# Shaping a nanobody against a Thalassospira stress responsive protein

The target is a stress responsive protein from the bacterium Thalassospira, possibly a single domain of it. The site is a largely helical surface, rich in acidic residues, with neighbouring strands and a loop. Our binder is a 114-residue nanobody.

Target sequence: MIRHVVLLQFSGVTKPDDIKDVLGAIKANAVATPGMVGFAGGKNLQGGGLNQGFTHCYTLDFVDAKARDAYLDRLDNDETCWRLSDMTVGGLGGILSMNIDVTDITSSE

Starting nanobody: QVQLQESGGGLVQAGGSLRLSCAASGSVSSNAIMGWYRQAPGKQREFVAISYRRGTSYAGSVKGRFTISRDNAKNTVYLQMNSLEPEDTAVYYCNVRGLFRDYWGQGTQVTVSA

Predicted structure:
């Protein structure tokens, strides 16, 4: 199972309705992708400390890398999803992402 | 799925010109960054030029000699290379930078002879 994690630094001038629209399009593309098995997201509840300025997070779970790649292709063809790069601090610099193969790293296998 | 096909490479004498083309299969957002990178034998791939929604950017070594242009209707990016020098010899790669992944072409060879 592949987990795609996205952290977002929305700028202070970004309107809440615009955030809702873009995240809605991201979710719609996820729901449309065969092999997407979970979506979760929300505001960062941590107002200080080591939050690095990130205001929001979402995660997507995929059965495999092929399903994740199909989702990313859908996203790259969706102009509404591309608005994300105009809404974050420093454009794409306000987006942090990683993809993990979900395993128990504390397991001997 | 986005696939990239470069064309227009070849052999040219120093001072000459070439025009590279890169066609993307499928629809690519006008907000995607399209660009050119190059790799000479034994060296790391280096930035050449990018085209993004609000403008262009060039490596210092090619500024004033190379011009990137983009035709969004054709999903194609071009690199006009003028005043070519032997140090421009490399494999030139097309790149499309998506939100969360890059797409690369297979490359086209450019050779500039003295």
């Amino acid at each position: 199972m592949i987990r795609h994690v996205v952290l977002l630094q929305f700028s202070g001038v970004t309107k809440p309705d615009d955030i809702k629209d873009v995240l809605g399009a991201i979710k719609a593309n996820a729901v449309a992708t065969p092999g997407m098995v979970g979506f979760a997201g929300g505001k960062n509840l941590q107002g200080g400390g080591l939050n690095q300025g990130f205001t929001h997070c979402y995660t997507l779970d995929f059965v495999d890398a092929k399903a994740r790649d199909a989702y990313l292709d859908r996203l790259d063809n969706d102009e509404t999803c591309w608005r994300l790069s105009d809404m974050t601090v420093g454009g794409l610099g306000g987006i942090l992402s990683m993809n993990i193969d979900v395993t128990d790293i504390t397991s001997s296998e | 799925q986005v696939q990239l096909q470069e064309s227009g490479g070849g052999l040219v004498q120093a001072g000459g010109s070439l025009r590279l083309s890169c066609a993307a299969s499928g629809s690519v957002s006008s907000n995607a960054i399209m660009g050119w990178y190059r790799q000479a034998p034994g060296k790391q791939r280096e930035f050449v030029a990018i085209s993004y929604r609000r403008g262009t950017s060039y490596a210092g070594s090619v500024k004033g000699r190379f011009t990137i242009s983009r035709d969004n209707a054709k999903n194609t990016v071009y690199l006009q290379m003028n005043s070519l020098e032997p140090e421009d010899t490399a494999v030139y790669y097309c790149n499309v930078r998506g939100l969360f992944r890059d797409y690369w072409g297979q490359g086209t060879q450019v050779t500039v002879s003295a």

Residues are numbered sequentially along each chain, without an antibody numbering scheme. Nothing here is measured: all structures and binding effects are computational predictions.

At the start, the binder's CDR1 loop lies against target Trp82, while Arg53 in CDR2 forms a salt bridge with target Asp86. In CDR3, Phe100 sits in a mostly hydrophobic patch, and Arg101 pairs with target Asp69 and Asp73. Each round changes the binder and compares the result with the baseline, the best design so far.

## Trp82 and the hydrophobic patch

Round 1 makes N31D, and the variant is predicted to bind the target worse. The binder's Asn31, in CDR1, rests on target Trp82. With aspartate there, no reliable binding arrangement emerges. Negative charge may be unwelcome near so many acids, though there are no new contacts to confirm it.

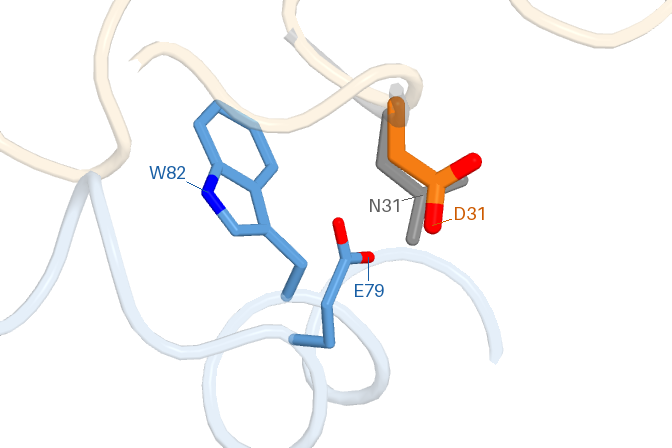
N31D near target Glu79 and Trp82, with the old side chain in gray, the new one in orange and target residues in blue. In every panel, a dashed line is a polar contact in that particular model; some don't hold up in repeat predictions, and the text doesn't count them.

Round 2 tries F100Y, and modelled binding drops. The binder's Phe100 lies among target His4, Val6, Leu72, Leu75, Ile95 and Ser97, while the tyrosine variant has no dependable placement. The patch may lack either room or a polar partner for the added hydroxyl. The starting design remains the baseline.

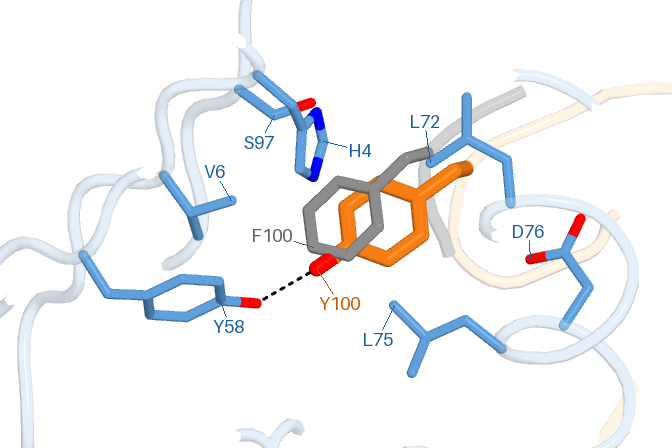
F100Y among target His4, Val6, Tyr58, Leu72, Leu75, Asp76 and Ser97.

With G98F in round 3, the binder's predicted hold is much stronger. Gly98 in CDR3 only grazes target Asp76 and Trp82, whereas phenylalanine presses against both, plausibly filling empty space. Binder Arg97 now reaches target Leu92, and Arg101 pairs with Asp76. Binder Leu99 and Tyr103 give up hydrogen bonds to the target's aspartates, but the trade pays and G98F joins the baseline.

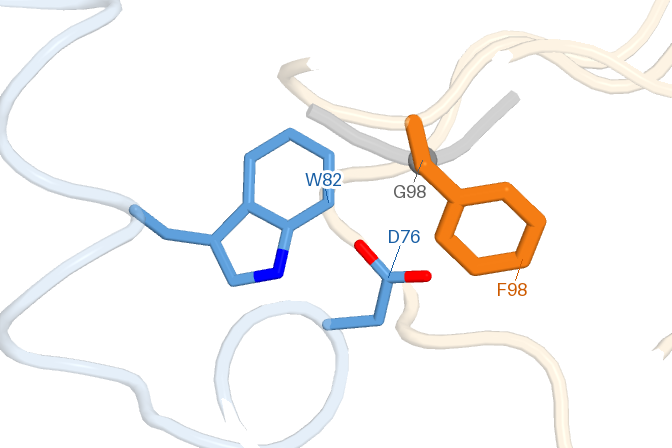
G98F beside target Asp76 and Trp82.

Round 4's S29H presumably makes the binder superior to the baseline. In this CDR1 position, histidine keeps serine's contact with target Trp82 and restores a hydrogen bond to Glu79 that was present at the start. Its ring seems suited to both jobs. Binder Asn31 switches its hydrogen bonding from target Glu79 to Ser85 and Asp86, and binder Arg97 bonds to the Leu92 backbone. S29H carries forward.

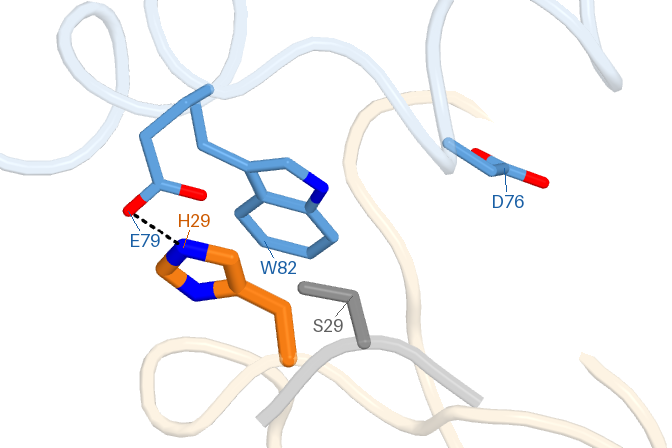
S29H with target Asp76, Glu79 and Trp82.

## Leu92 and the surroundings of Trp82

Round 5 makes R97W, which is predicted to bind far worse. The binder's Arg97 lies along target Leu92 and donates a hydrogen bond to its backbone. The tryptophan variant finds no convincing fit, perhaps because a rigid ring cannot reproduce arginine's flexible stem and polar tip. Arg97 stays.

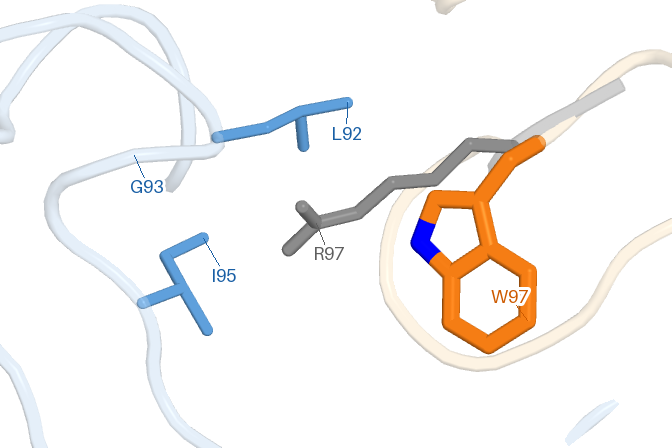
R97W near target Leu92, Gly93 and Ile95.

Round 6 tries A32M, and computed binding falls sharply. The binder's Ala32 sits snugly against target Trp82, yet the longer methionine hardly meets it. Binder Gln1 also loses a backbone hydrogen bond to target Asp73. This suggests a tight spot where extra bulk displaces the binder, and alanine remains.

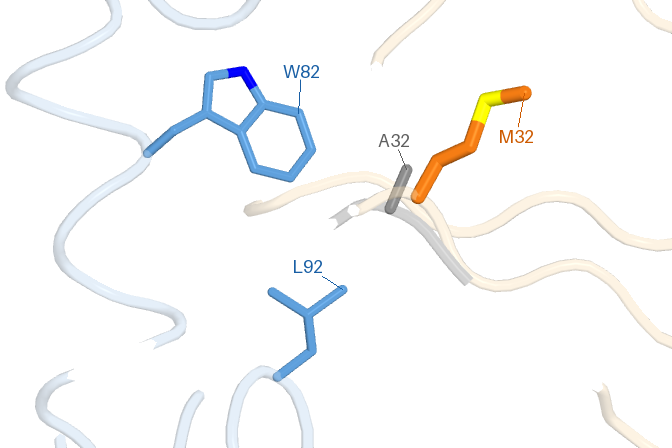
A32M beside target Trp82 and Leu92.

With N31H in round 7, the predicted hold is essentially unchanged. Like the binder's asparagine, histidine touches target Trp82 and hydrogen-bonds to Ser85, although the bond to Asp86 disappears. That bond appears dispensable here, and the baseline keeps Asn31.

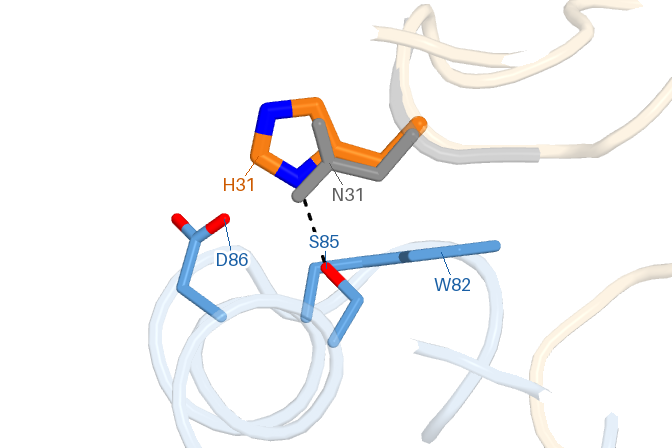
N31H with target Trp82, Ser85 and Asp86.

Round 8's F98Y presumably leaves the binder inferior to the baseline. Tyrosine covers target Asp76 and Trp82 as phenylalanine does, but its hydroxyl gains no hydrogen bond. Elsewhere, the bonds from binder Gln1 to target Asp73 and from binder Asn31 to target Asp86 vanish, hinting at a shift in seating. Phe98 stays.

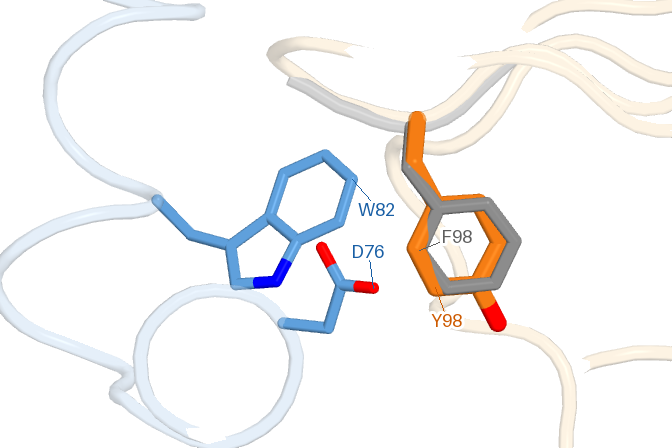
F98Y against target Asp76 and Trp82.

## Where CDR1 and CDR3 meet the target

Round 9 combines H29Y+F98K+F100W, and the variant is predicted to bind much worse. These replace the binder's link to target Glu79, its ring against Asp76 and Trp82, and its ring in the hydrophobic patch. No trustworthy complex forms, so the changes are dropped. Crowding by tryptophan would fit the F100Y result, but none can be blamed individually.

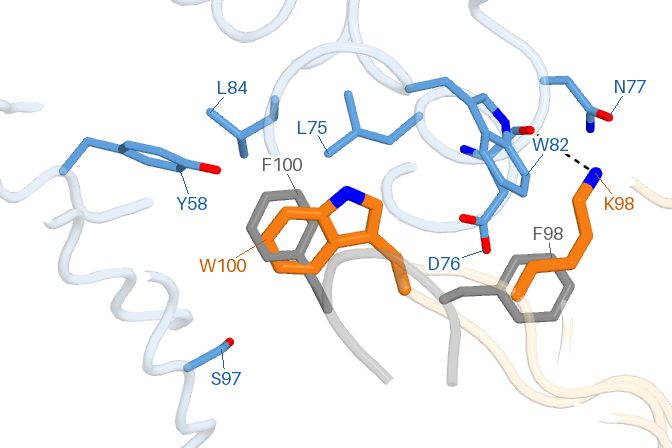
F100W and F98K with target Tyr58, Leu75, Asp76, Asn77, Trp82, Leu84 and Ser97.

Round 10 tries H29S+I33M+R97L, and modelled binding drops steeply. Binder Met33 and Leu97 still contact target Leu92, but leucine cannot make arginine's hydrogen bond to the backbone. Binder Ser29 only brushes Glu79 and Trp82, which histidine engaged. A new salt bridge from binder Arg54 to target Asp86 apparently cannot offset these and other losses, so the baseline stands.

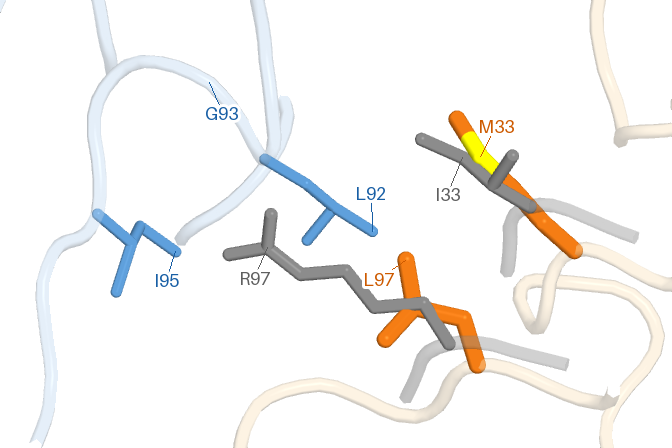
R97L and I33M near target Leu92, Gly93 and Ile95.

With F98I in round 11, the predicted hold is weaker. The binder's isoleucine touches target Asp76 and Trp82 just as phenylalanine does, so the contacts alone do not explain the result. A flat ring may cover this surface better than a branched hydrocarbon, and Phe98 is retained.

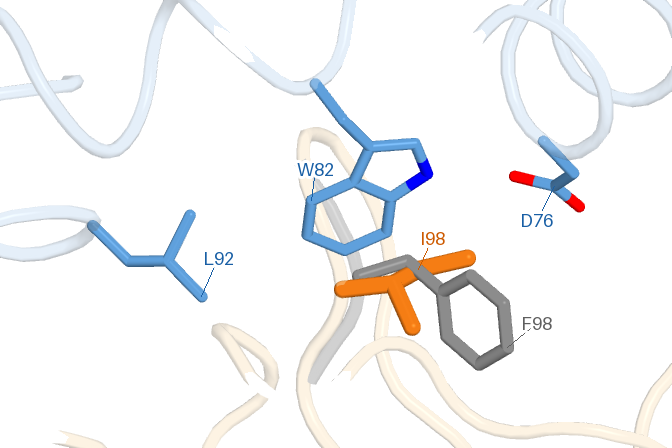
F98I with target Asp76, Trp82 and Leu92.

Round 12's I33A+F98T+D102E presumably puts the binder on par with the baseline. Binder Thr98 keeps both of phenylalanine's partners and adds a hydrogen bond to target Asp76, which may compensate for the missing ring. Ala33 largely withdraws from target Leu92, and binder position 102 has no lasting contact as either acid. Binder Arg101 trades its Asp76 salt bridge for a bond to the target's Asp69 backbone. These changes are not adopted.

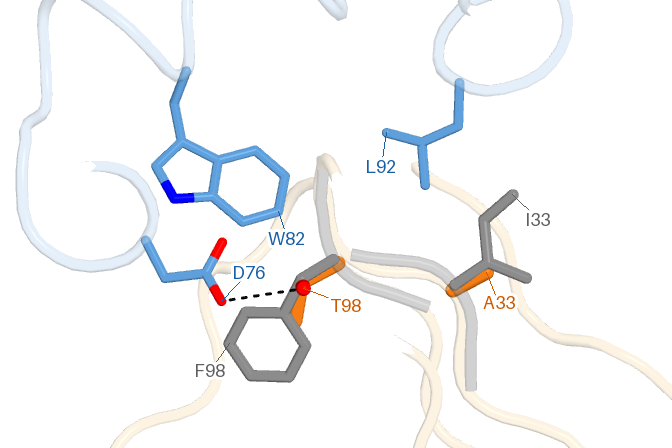
F98T and I33A with target Asp76, Trp82 and Leu92.

## The strand at Ser97 and the acidic helix

Round 13 combines N31D+R54E+F100V, and the variant is predicted to bind better. Binder Val100 keeps phenylalanine's contacts with target His4 and Val6, gives up Leu72, Leu75 and Ile95, and forms a backbone hydrogen bond with target Ser97. A smaller side chain may let the loop approach that strand. In CDR2, binder Tyr52 engages target Leu92 and Arg53 bonds to the Ser85 backbone, while position 54 stays out of steady contact.

Binder Asp31 still rests on Trp82, but loses asparagine's hydrogen bonds and sits near the like-charged target Asp86. Since N31D fared worse alone in round 1, it may merely be tolerated here. All three changes enter the baseline, with no way to divide the credit.

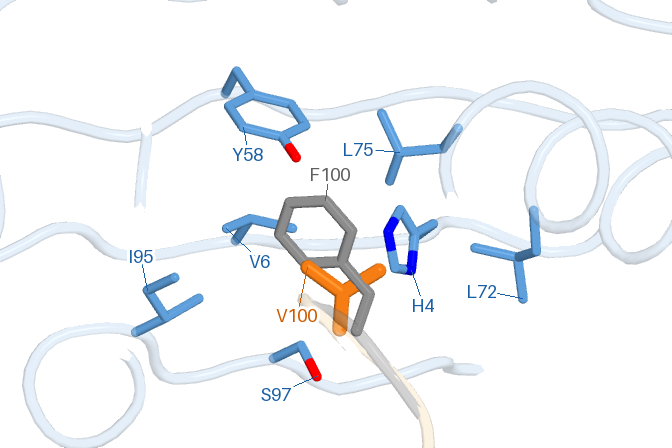
F100V among target His4, Val6, Tyr58, Leu72, Leu75, Ile95 and Ser97.

Round 14 tries S30R+I33A+Y103Q, and computed binding rises. Binder Ser30 has no regular partner, but arginine reaches target Glu79 to form a salt bridge. Ala33 retreats from target Leu92, and Gln103 loses tyrosine's faint contact with Asp73 and Asp76. Meanwhile, binder Ala32 settles against Trp82 and Val100 against Leu75. The charge pair is an appealing explanation, though it is not tested alone. The trio carries forward.

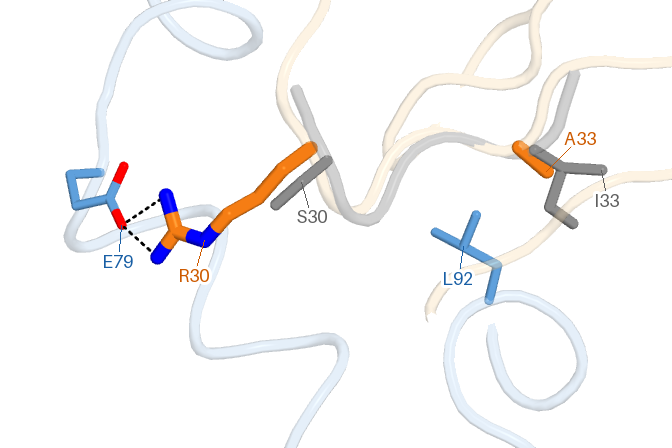
I33A and S30R with target Leu92 and Glu79.

With R53F in round 15, the predicted hold is far weaker. The binder's Arg53 hydrogen-bonds to target Ser85, including its backbone, and pairs with Asp86. Phenylalanine can do neither, and the variant has no credible docked position. This polar spot seems to need arginine's charge and donors, so Arg53 stays.

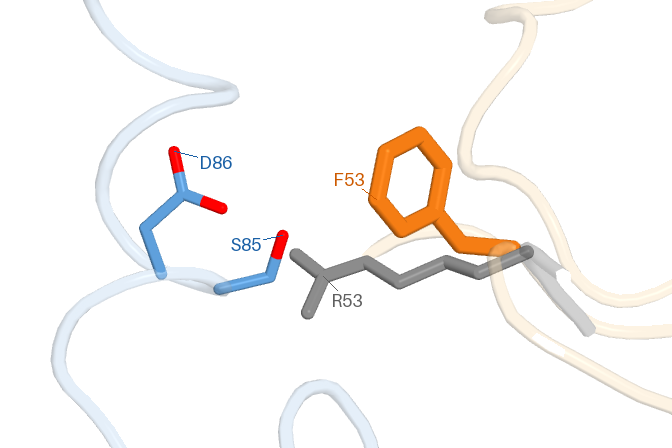
R53F near target Ser85 and Asp86, with the variant laid onto the earlier design's pose.

## From Glu79 to Leu92

Round 16's H29S+A33M+R97I presumably leaves the binder far inferior to the baseline. The changes remove binder His29 from target Glu79 and Trp82, add bulk beside Leu92, and eliminate Arg97's hydrogen bonds to the Leu92 and Ile95 backbones. No reliable complex results, and the set is discarded. The outcome echoes round 10, again without separating the causes.

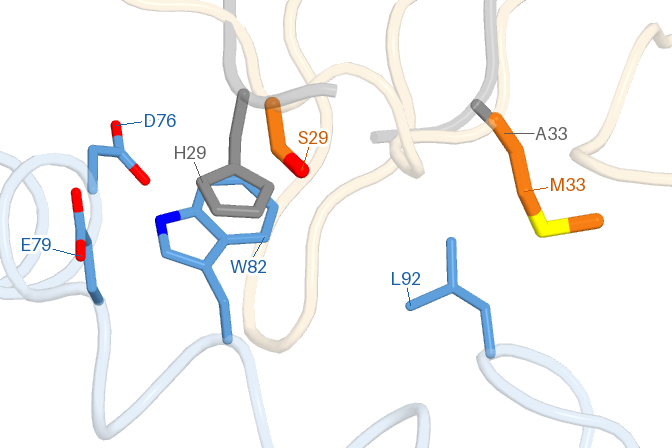
H29S and A33M with target Asp76, Glu79, Trp82 and Leu92.

Round 17 makes A32S, which is predicted to bind about as well. Serine touches target Trp82 more lightly than alanine does, while binder Leu99 picks up target Leu75, Leu84 and Ile95. These shifts may cancel. Together with A32M, this suggests that small size matters most at binder position 32. The baseline keeps alanine.

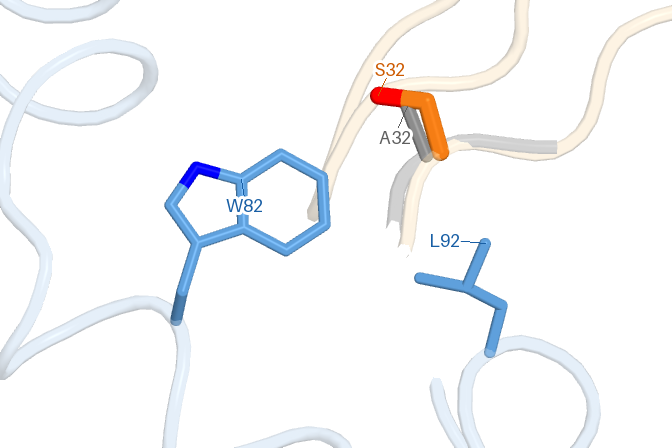
A32S beside target Trp82 and Leu92.

Round 18 tries H29S alone, and modelled binding falls sharply. Serine keeps none of histidine's steady contacts with target Glu79 and Trp82. Binder Arg30 also loses its salt bridge, Asp31 leaves Trp82 while gaining a bond to target Ser85, and Gln1 releases Asp73. His29 therefore seems to position its neighbours too, and it stays.

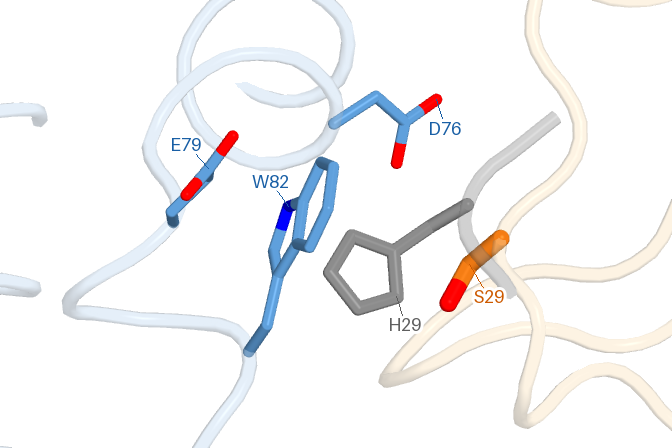
H29S with target Asp76, Glu79 and Trp82.

## What this target wants

The best design overall comes from round 14 and carries S29H+S30R+N31D+I33A+R54E+G98F+F100V+Y103Q. It is predicted to bind far better than the start, with a confidently modelled interface.

Final nanobody: QVQLQESGGGLVQAGGSLRLSCAASGSVHRDAAMGWYRQAPGKQREFVAISYREGTSYAGSVKGRFTISRDNAKNTVYLQMNSLEPEDTAVYYCNVRFLVRDQWGQGTQVTVSA

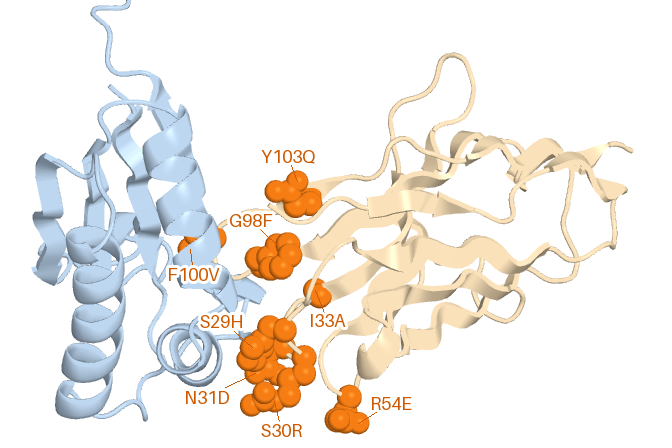
The whole final complex, with the target in pale blue, the binder in pale orange and side chains that differ from the start as orange spheres.

The predictions favor surrounding target Trp82 closely. That means histidine at binder position 29, which also bonds to Glu79, a small residue at 32, and phenylalanine at 98, with Leu99 alongside. Threonine may be workable at 98, but it matches the baseline only in combination.

They also favor well-placed arginines. Binder Arg53 serves target Ser85 and Asp86, while Arg97 bonds to the backbone of Leu92 and Ile95. Arg30 pairs with target Glu79 and Arg101 with Asp73 and Asp76, though neither is tested alone. At binder position 100, the preferred design uses a compact hydrophobic valine, with its backbone bonded to target Ser97.

The changes to avoid, on these predictions, are hydrophobic replacements for Arg53 or Arg97, a return to serine at 29, bulk at 32, tyrosine or isoleucine at 98, and rings larger than phenylalanine at 100. Asp31 deserves caution, since it survives in the final design with no evidence that it helps.